# Tuning a nanobody against a TonB C-terminal domain

The target is a TonB C-terminal domain-containing protein from Mucilaginibacter psychrotolerans.

Target sequence: MDFLRNNIKYPQGARESGIQGTVFLTFVIEPDGKLSNIKVLRGIGGGCDEEAIRIISLMPPWKPGKQFGKPVRVQFNLPIRFLLQG

Starting nanobody, numbered sequentially along the chain: QVQLVESGGGLVQAGGSLRLSCAASGATSSLGLMTWFRQAPGKEREFVAAVLVGFGGTTYLPSVKGRFTISRDNAKNTVYLQMSSLKPEDTAVYYCGGIKDLSGLSASSIDYWGQGTQVTVSS

Co-folded model of the target and the binder:
């Protein structure tokens, strides 16, 4: 998954403070393919939560999934790990 | 080129469980999203579940959420669909699909398809 890896930025404040962990967020893929309702369910602070939201907000629209020939609204659950090198 | 081979289908009583597997081989590092679709006779192929390669994020068709779990074993390049509380309406051929990019959850987004595995749920 190159998009997320290529665009994620470790916040400098979090790096300097040694903050690391997993941000758990959700978002919705709407029937028209737009991403909406981006929420952090469990954050780690230090700007990491805001960075996780930013990266998801940059994703282009998706082709929606279908059931019975109709687009469906689905929720994605996504863990994003922030790990310090070293 | 990616090859996908499904297994684990069969006949099961309503309320039962099955675990489907999708073994991926070839240029698997190019895959961004792994999916399960299903197709009942006379119906269109419909989305069931997806997992993001790398981060492991998941999504599900609302009618199977809470009953089905998609997961991936990176070491084996294998995706699983754990199905529980099965209902007769879950009867279908289940297909594994692979997507090179984050292009969507529709059948038209799939770059690679498996051959399918039959799941039959009797009442």
């Amino acid at each position: 998954m190159d998009f997320l890896r290529n665009n994620i930025k470790y916040p400098q404040g979090a790096r300097e403070s040694g903050i690391q962990g997993t941000v758990f967020l959700t978002f919705v893929i709407e029937p028209d393919g737009k991403l909406s309702n981006i929420k952090v369910l469990r954050g780690i602070g230090g700007g990491c939560d805001e960075e996780a939201i930013r990266i998801i907000s940059l994703m282009p629209p998706w082709k929606p999934g279908k059931q019975f020939g109709k687009p469906v609204r689905v929720q994605f659950n996504l863990p994003i790990r922030f790990l310090l090198q070293g | 080129q990616v090859q996908l081979v499904e297994s684990g289908g069969g006949l099961v009583q309503a309320g039962g469980s099955l675990r489907l597997s999708c073994a991926a081989s070839g240029a698997t590092s190019s895959l961004g999203l792994m999916t399960w679709f299903r197709q009942a006779p006379g119906k269109e192929r419909e989305f069931v579940a997806a997992v993001l390669v790398g981060f492991g994020g998941t999504t599900y068709l609302p009618s199977v959420k809470g009953r089905f779990t998609i997961s991936r074993d990176n070491a084996k390049n294998t995706v699983y669909l754990q199905m529980s509380s099965l209902k007769p309406e879950d009867t279908a051929v289940y297909y594994c699909g692979g997507i090179k990019d984050l292009s969507g959850l529709s059948a038209s987004s799939i770059d690679y398809w498996g051959q399918g595995t039959q799941v039959t749920v009797s009442s």

All structures and binding effects described here came from computation rather than measurement.

1. The first candidate, D101R in the nanobody's CDR3, was predicted to strengthen binding and became the best design so far. Neither the old aspartate nor the new arginine made steady contact with the target, so the contacts did not explain the gain. Reversing the charge may have influenced the loop's shape or its longer-range electrostatics.

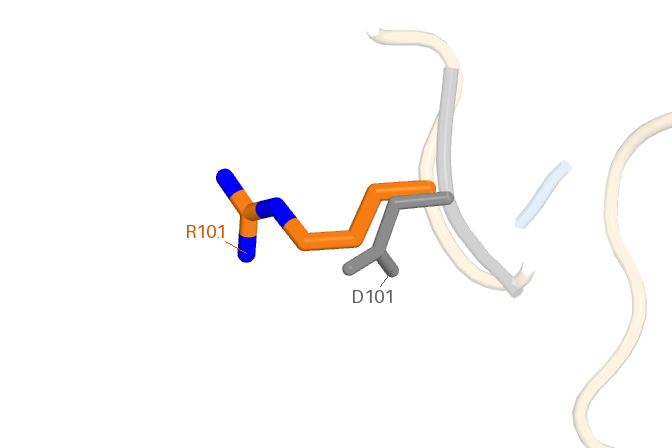
D101R, with no target residue near enough to draw; close-ups show the old side chain in gray, the new one in orange and target residues in blue. Throughout, dashed lines are the polar contacts of just the one model drawn; the discussion ignores those that don't recur across predictions.

2. L52F, in CDR2, was inferior by the score and was dropped. Leucine had rested against the target's Met1, Phe76 and Leu78. Phenylalanine kept the last two and traded Met1 for Phe27 and Trp62, while the binder's Leu105 also reached Phe76. Touching more residues did not help, perhaps because the rigid ring suited this hydrophobic patch less well.

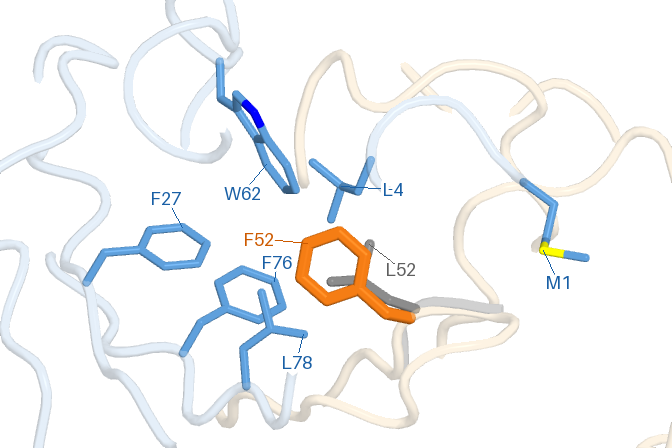
L52F with target residues Met1, Phe27, Trp62, Phe76 and Leu78.

3. The CDR1 substitution L33W was predicted to be severely damaging. Leucine had only grazed the target's Trp62 and Phe76, and with tryptophan the complex could not be modelled reliably. A light contact apparently did not mean there was room for a large double ring.

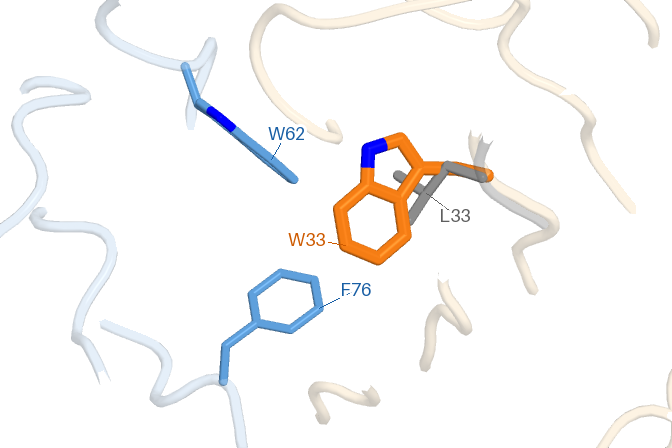
L33W beside the target's Trp62 and Phe76.

4. S106D, in CDR3, was predicted to boost binding and joined Arg101 in the best design so far. Serine had brushed the target's Lys63, Pro64 and Gly65, whereas aspartate settled against Lys63. A negative side chain plausibly suited the neighboring lysine, although no salt bridge was seen.

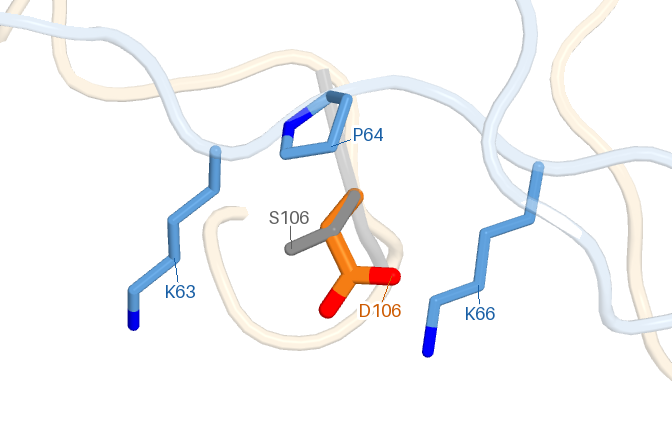
S106D near the target's Lys63, Pro64 and Lys66.

5. Next door, L105V was predicted to weaken binding sharply. Leucine had leaned on the target's Trp62 and shared a backbone hydrogen bond with Lys63, but the valine candidate had no trustworthy binding arrangement. Valine is shorter and branches closer to the backbone, so it may have been unable to reproduce that fit.

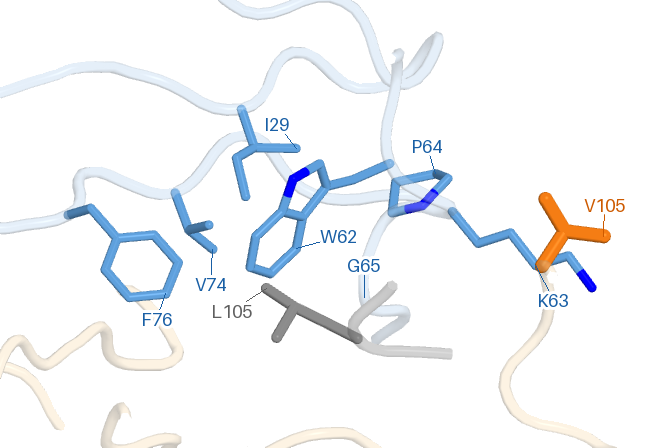
L105V among target residues including Trp62, Lys63, Val74 and Phe76.

6. The combination F55M/S103Y/G104V was superior by the score, and all three substitutions were carried forward. In CDR2, Met55 kept the phenylalanine's contacts with the target's Leu4 and Leu78 and exchanged Arg5 for Ile80, an entirely hydrophobic set of partners. In CDR3, Tyr103 retained the serine's backbone hydrogen bond to Lys63 and added packing against the target's Met59, Pro60 and Trp62. Val104 lay against Lys63, which glycine had scarcely reached. Elsewhere, the binder's Lys65 gained a hydrogen bond to the target's Gln75, while its Leu33 and Leu102 stopped packing against Trp62. The gain could not be assigned to any one substitution.

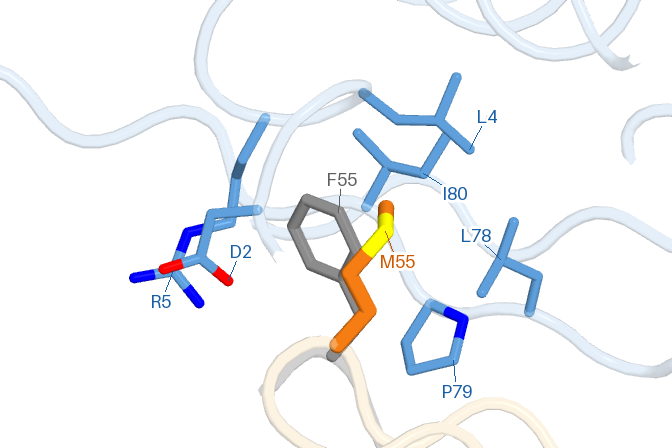
F55M with target residues including Leu4, Arg5, Leu78 and Ile80.

7. G57P, in CDR2, was far inferior by the score. Glycine had skimmed the target from Phe76 to Pro79, and proline left the placement of the nanobody uncertain. Its ring restricts the backbone and removes an amide hydrogen, which might have disturbed the hydrogen bond between the backbones of the adjacent Thr58 and the target's Asn77.

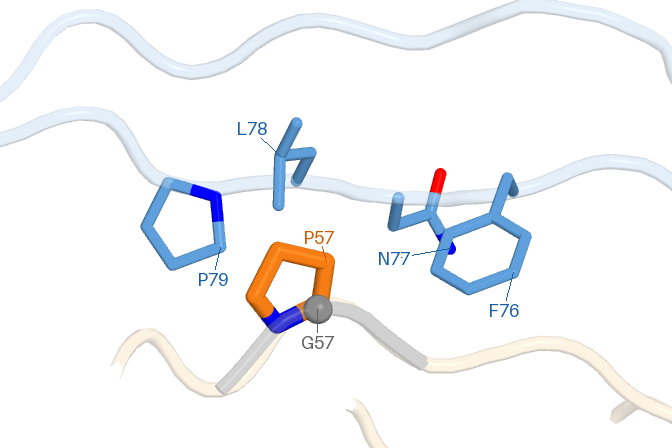
G57P alongside the target's Phe76, Asn77, Leu78 and Pro79.

8. L52V was predicted to diminish binding, so leucine stayed. Both side chains sat against the target's Phe76, and the contacts alone did not explain the difference. Since the larger phenylalanine had also lost ground, the site seemed to prefer an intermediate size.

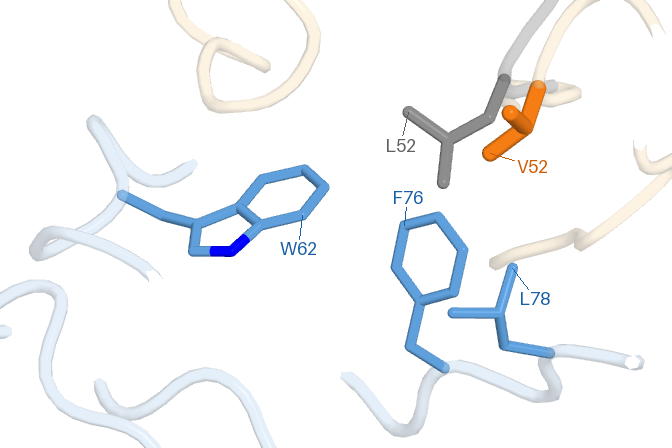
L52V near the target's Trp62, Phe76 and Leu78.

9. With L105N, binding was predicted to weaken greatly, and no dependable model of the complex emerged. Asparagine is close to leucine in size and branching, but its polar amide was probably a poor replacement for a hydrocarbon against the target's Trp62.

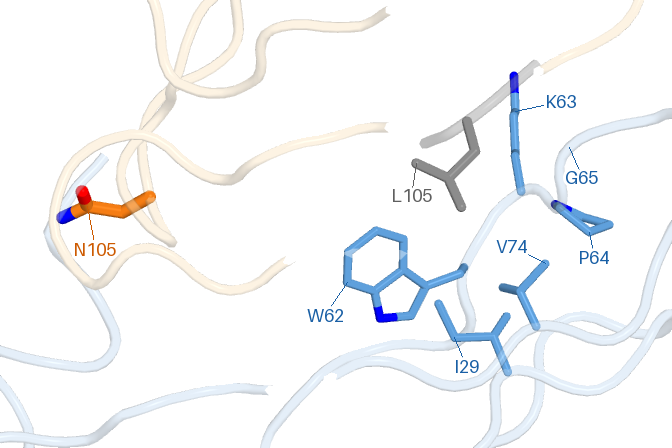
L105N with target residues including Ile29, Trp62, Lys63 and Val74.

10. Y103S, a return to the starting residue, was predicted to be highly damaging and left the binding mode unresolved. Serine could in principle still make the backbone bond to the target's Lys63, but it lacked the ring that had covered Met59, Pro60 and Trp62. Earlier designs had managed with serine, so the dependence on tyrosine seemed to have arisen alongside Met55 and Val104.

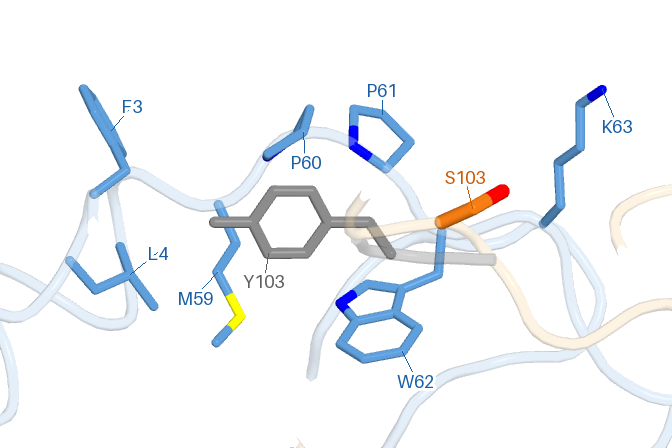
Y103S beside target residues including Met59, Pro60, Trp62 and Lys63.

11. L105F was predicted to diminish binding steeply. Leucine's fit against the target's Trp62 and Lys63 gave way to a complex that could not be placed with confidence. Phenylalanine is also hydrophobic, which suggested that shape mattered here as well as greasiness.

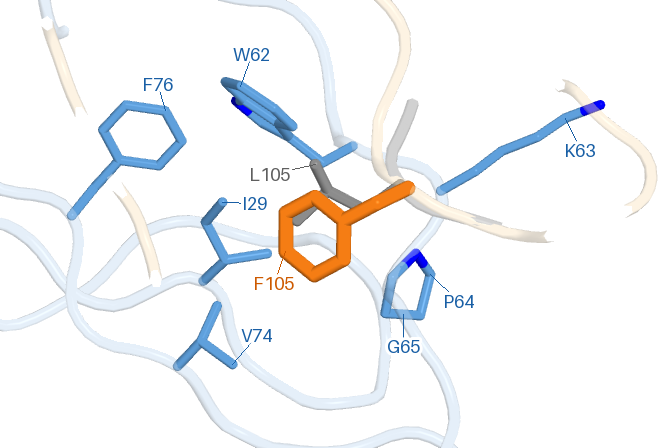
L105F amid target residues including Trp62, Lys63, Val74 and Phe76.

12. Together, L52M/G57L/L105I proved much inferior by the score and yielded no reliable structure. The substitutions altered the contact with the target's Phe76, added bulk beside Asn77 and moved the branch point of the side chain on Trp62. Isoleucine branches as valine does, making position 105 a suspect, but the three effects could not be separated.

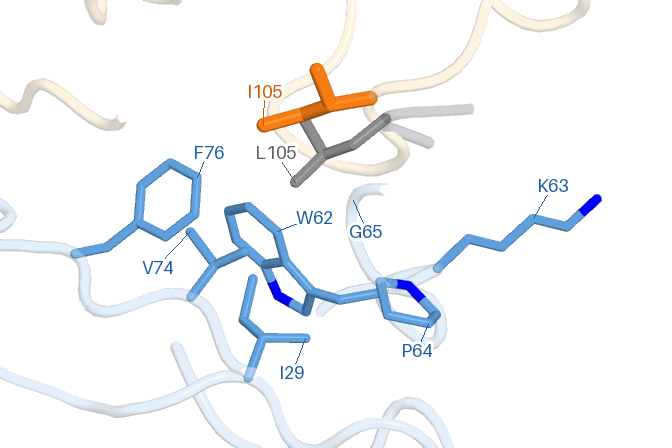
L105I with target residues including Ile29, Trp62, Lys63 and Phe76.

13. M55V/Y103M/D106K was predicted to weaken binding drastically, with no clear bound arrangement. Valine shortened the side chain that had reached the target's Leu4, Leu78 and Ile80, methionine replaced the ring on Trp62, and lysine put a positive charge next to Lys63. Any of these might have contributed.

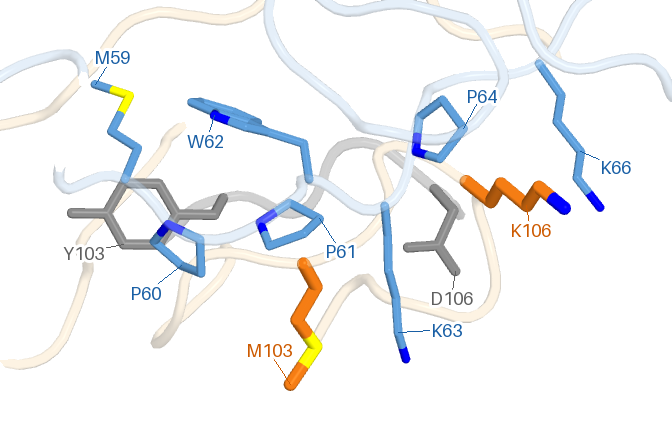
Y103M and D106K near target residues including Met59, Pro60, Trp62, Lys63 and Lys66.

14. L31F/L52I/T58I was predicted to be tolerated, with little overall change, and was not adopted. Position 31, in CDR1, had no lasting target contact with either side chain. Ile52 still met the target's Phe76, and Ile58 kept the hydrogen bond to Asn77, understandably for a bond made by the backbone. The binder's Lys65 lost its hydrogen bond to the target's Gln75 with no evident net cost.

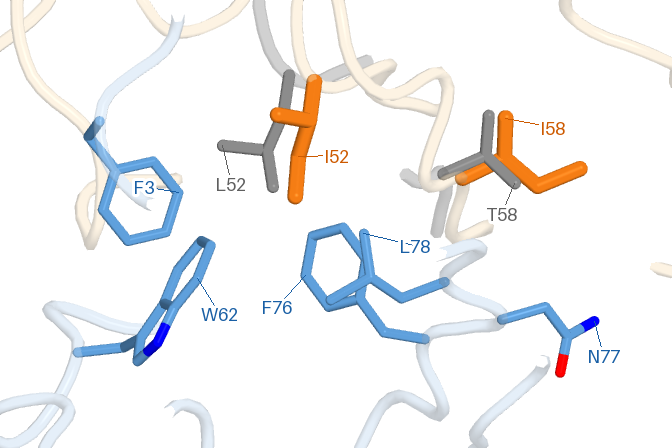
T58I and L52I with target residues including Trp62, Phe76, Asn77 and Leu78.

15. V104T was predicted to be advantageous and entered the best design so far. Both residues lay against the target's Lys63, so the contacts offered no explanation. Threonine keeps valine's shape while swapping a methyl for a hydroxyl, which may have been more comfortable beside a charged residue.

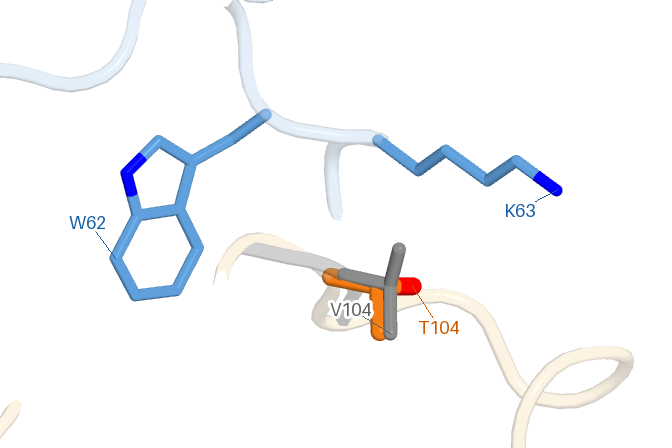
V104T next to the target's Trp62 and Lys63.

16. By the score, L105Y was far inferior, and its position on the target was uncertain. Like phenylalanine, tyrosine probably could not fit where leucine had nestled against the target's Trp62 while bonding through its backbone to Lys63.

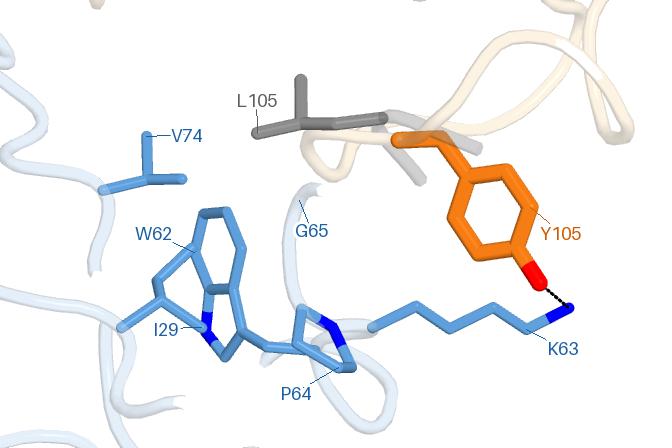
L105Y among target residues including Trp62, Lys63, Gly65 and Val74.

17. G57F/T59M/S109W was predicted to be very damaging and gave no convincing complex. Thr59, in CDR2, had hydrogen-bonded to the backbone of the target's Gln75 and packed against Phe76, and methionine has no hydroxyl to offer. Gly57 and the CDR3 residue Ser109, which had only brushed the target, both became bulky aromatics. Crowding and a lost hydrogen bond were each plausible causes.

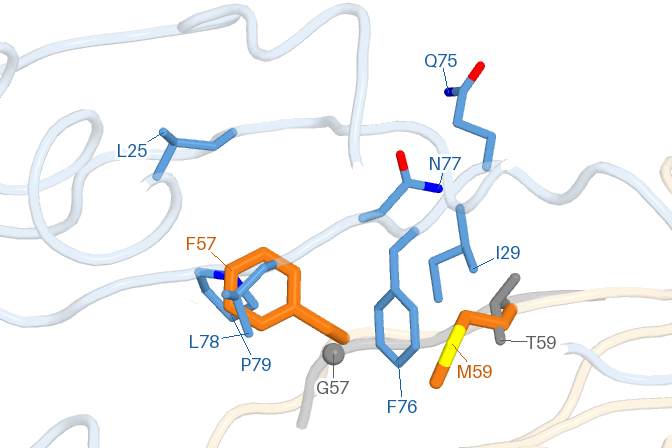
G57F and T59M along target residues including Gln75, Phe76, Asn77 and Pro79.

18. L33M left predicted binding essentially unchanged, and leucine was retained. Methionine turned a glancing contact with the target's Trp62 into proper packing, without any clear benefit. Its flexible chain was apparently easier to accommodate than tryptophan had been.

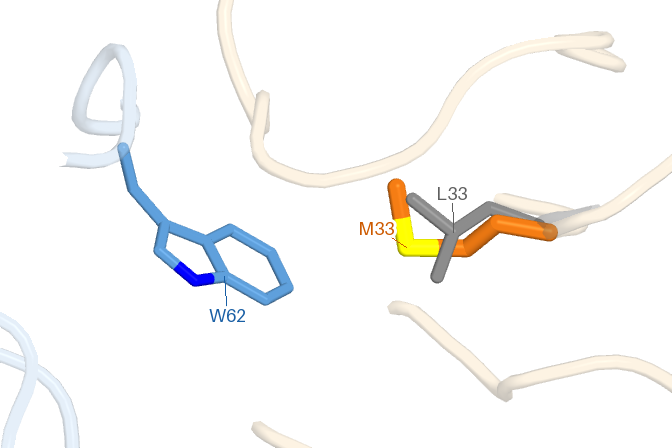
L33M beside the target's Trp62.

19. G57F/L105F/D106L was predicted to diminish binding severely, and the complex could not be modelled with confidence. It added a ring near the target's Phe76, replaced the leucine on Trp62 and removed the negative charge near Lys63. L105F had been very damaging alone, so this result said little about the other two substitutions.

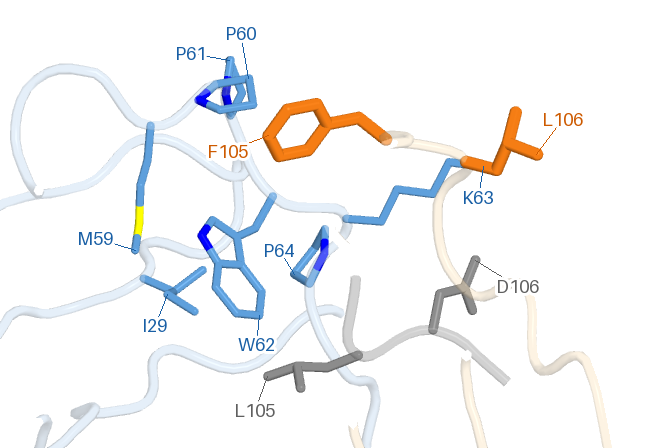
L105F and D106L with target residues including Ile29, Trp62, Lys63 and Pro64.

The best design overall was candidate 15, which differed from the start by F55M/D101R/S103Y/G104T/S106D. It was far superior to the starting nanobody by the score, and its interface was predicted with confidence.

Final sequence: QVQLVESGGGLVQAGGSLRLSCAASGATSSLGLMTWFRQAPGKEREFVAAVLVGMGGTTYLPSVKGRFTISRDNAKNTVYLQMSSLKPEDTAVYYCGGIKRLYTLDASSIDYWGQGTQVTVSS

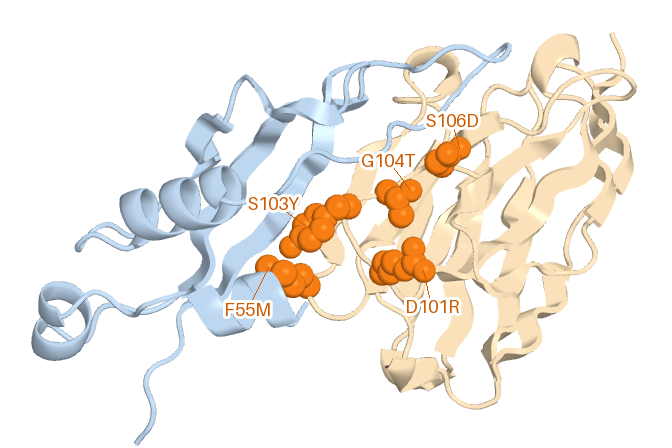
The whole final complex, with the target in pale blue, the binder in pale orange and the side chains that differ from the start as orange spheres.

The predictions favored a binder that combined backbone hydrogen bonds with closely fitted hydrophobic side chains. In CDR3, Tyr103 and Leu105 both bonded to the backbone of the target's Lys63 and packed against Trp62, with the tyrosine ring also covering Phe3, Met59 and Pro60. Small polar or acidic residues, Thr104 and Asp106, were preferred near Lys63. Arg101 was favored despite making no steady contact.

In CDR2, the preferred arrangement put a medium-sized aliphatic residue at position 52 against the target's Phe76, with Met55 on the hydrophobic patch of Met1, Leu4, Leu78 and Ile80. Thr58 and Thr59 hydrogen-bonded to the backbone of the target's Asn77 and Gln75. The framework residues Glu46, Phe47 and Leu61 completed the interface around the target's Gly65 to Gln67 and Val72, although they were never varied.

The predictions argued against replacing the binder's Leu105, whether with a smaller, polar or aromatic residue, and against shrinking Tyr103 to serine in the improved design. They also disfavored tryptophan at 33, phenylalanine or valine at 52, and proline at 57. Glycine remained the safest choice at 57, though leucine and phenylalanine were tried there only alongside other substitutions.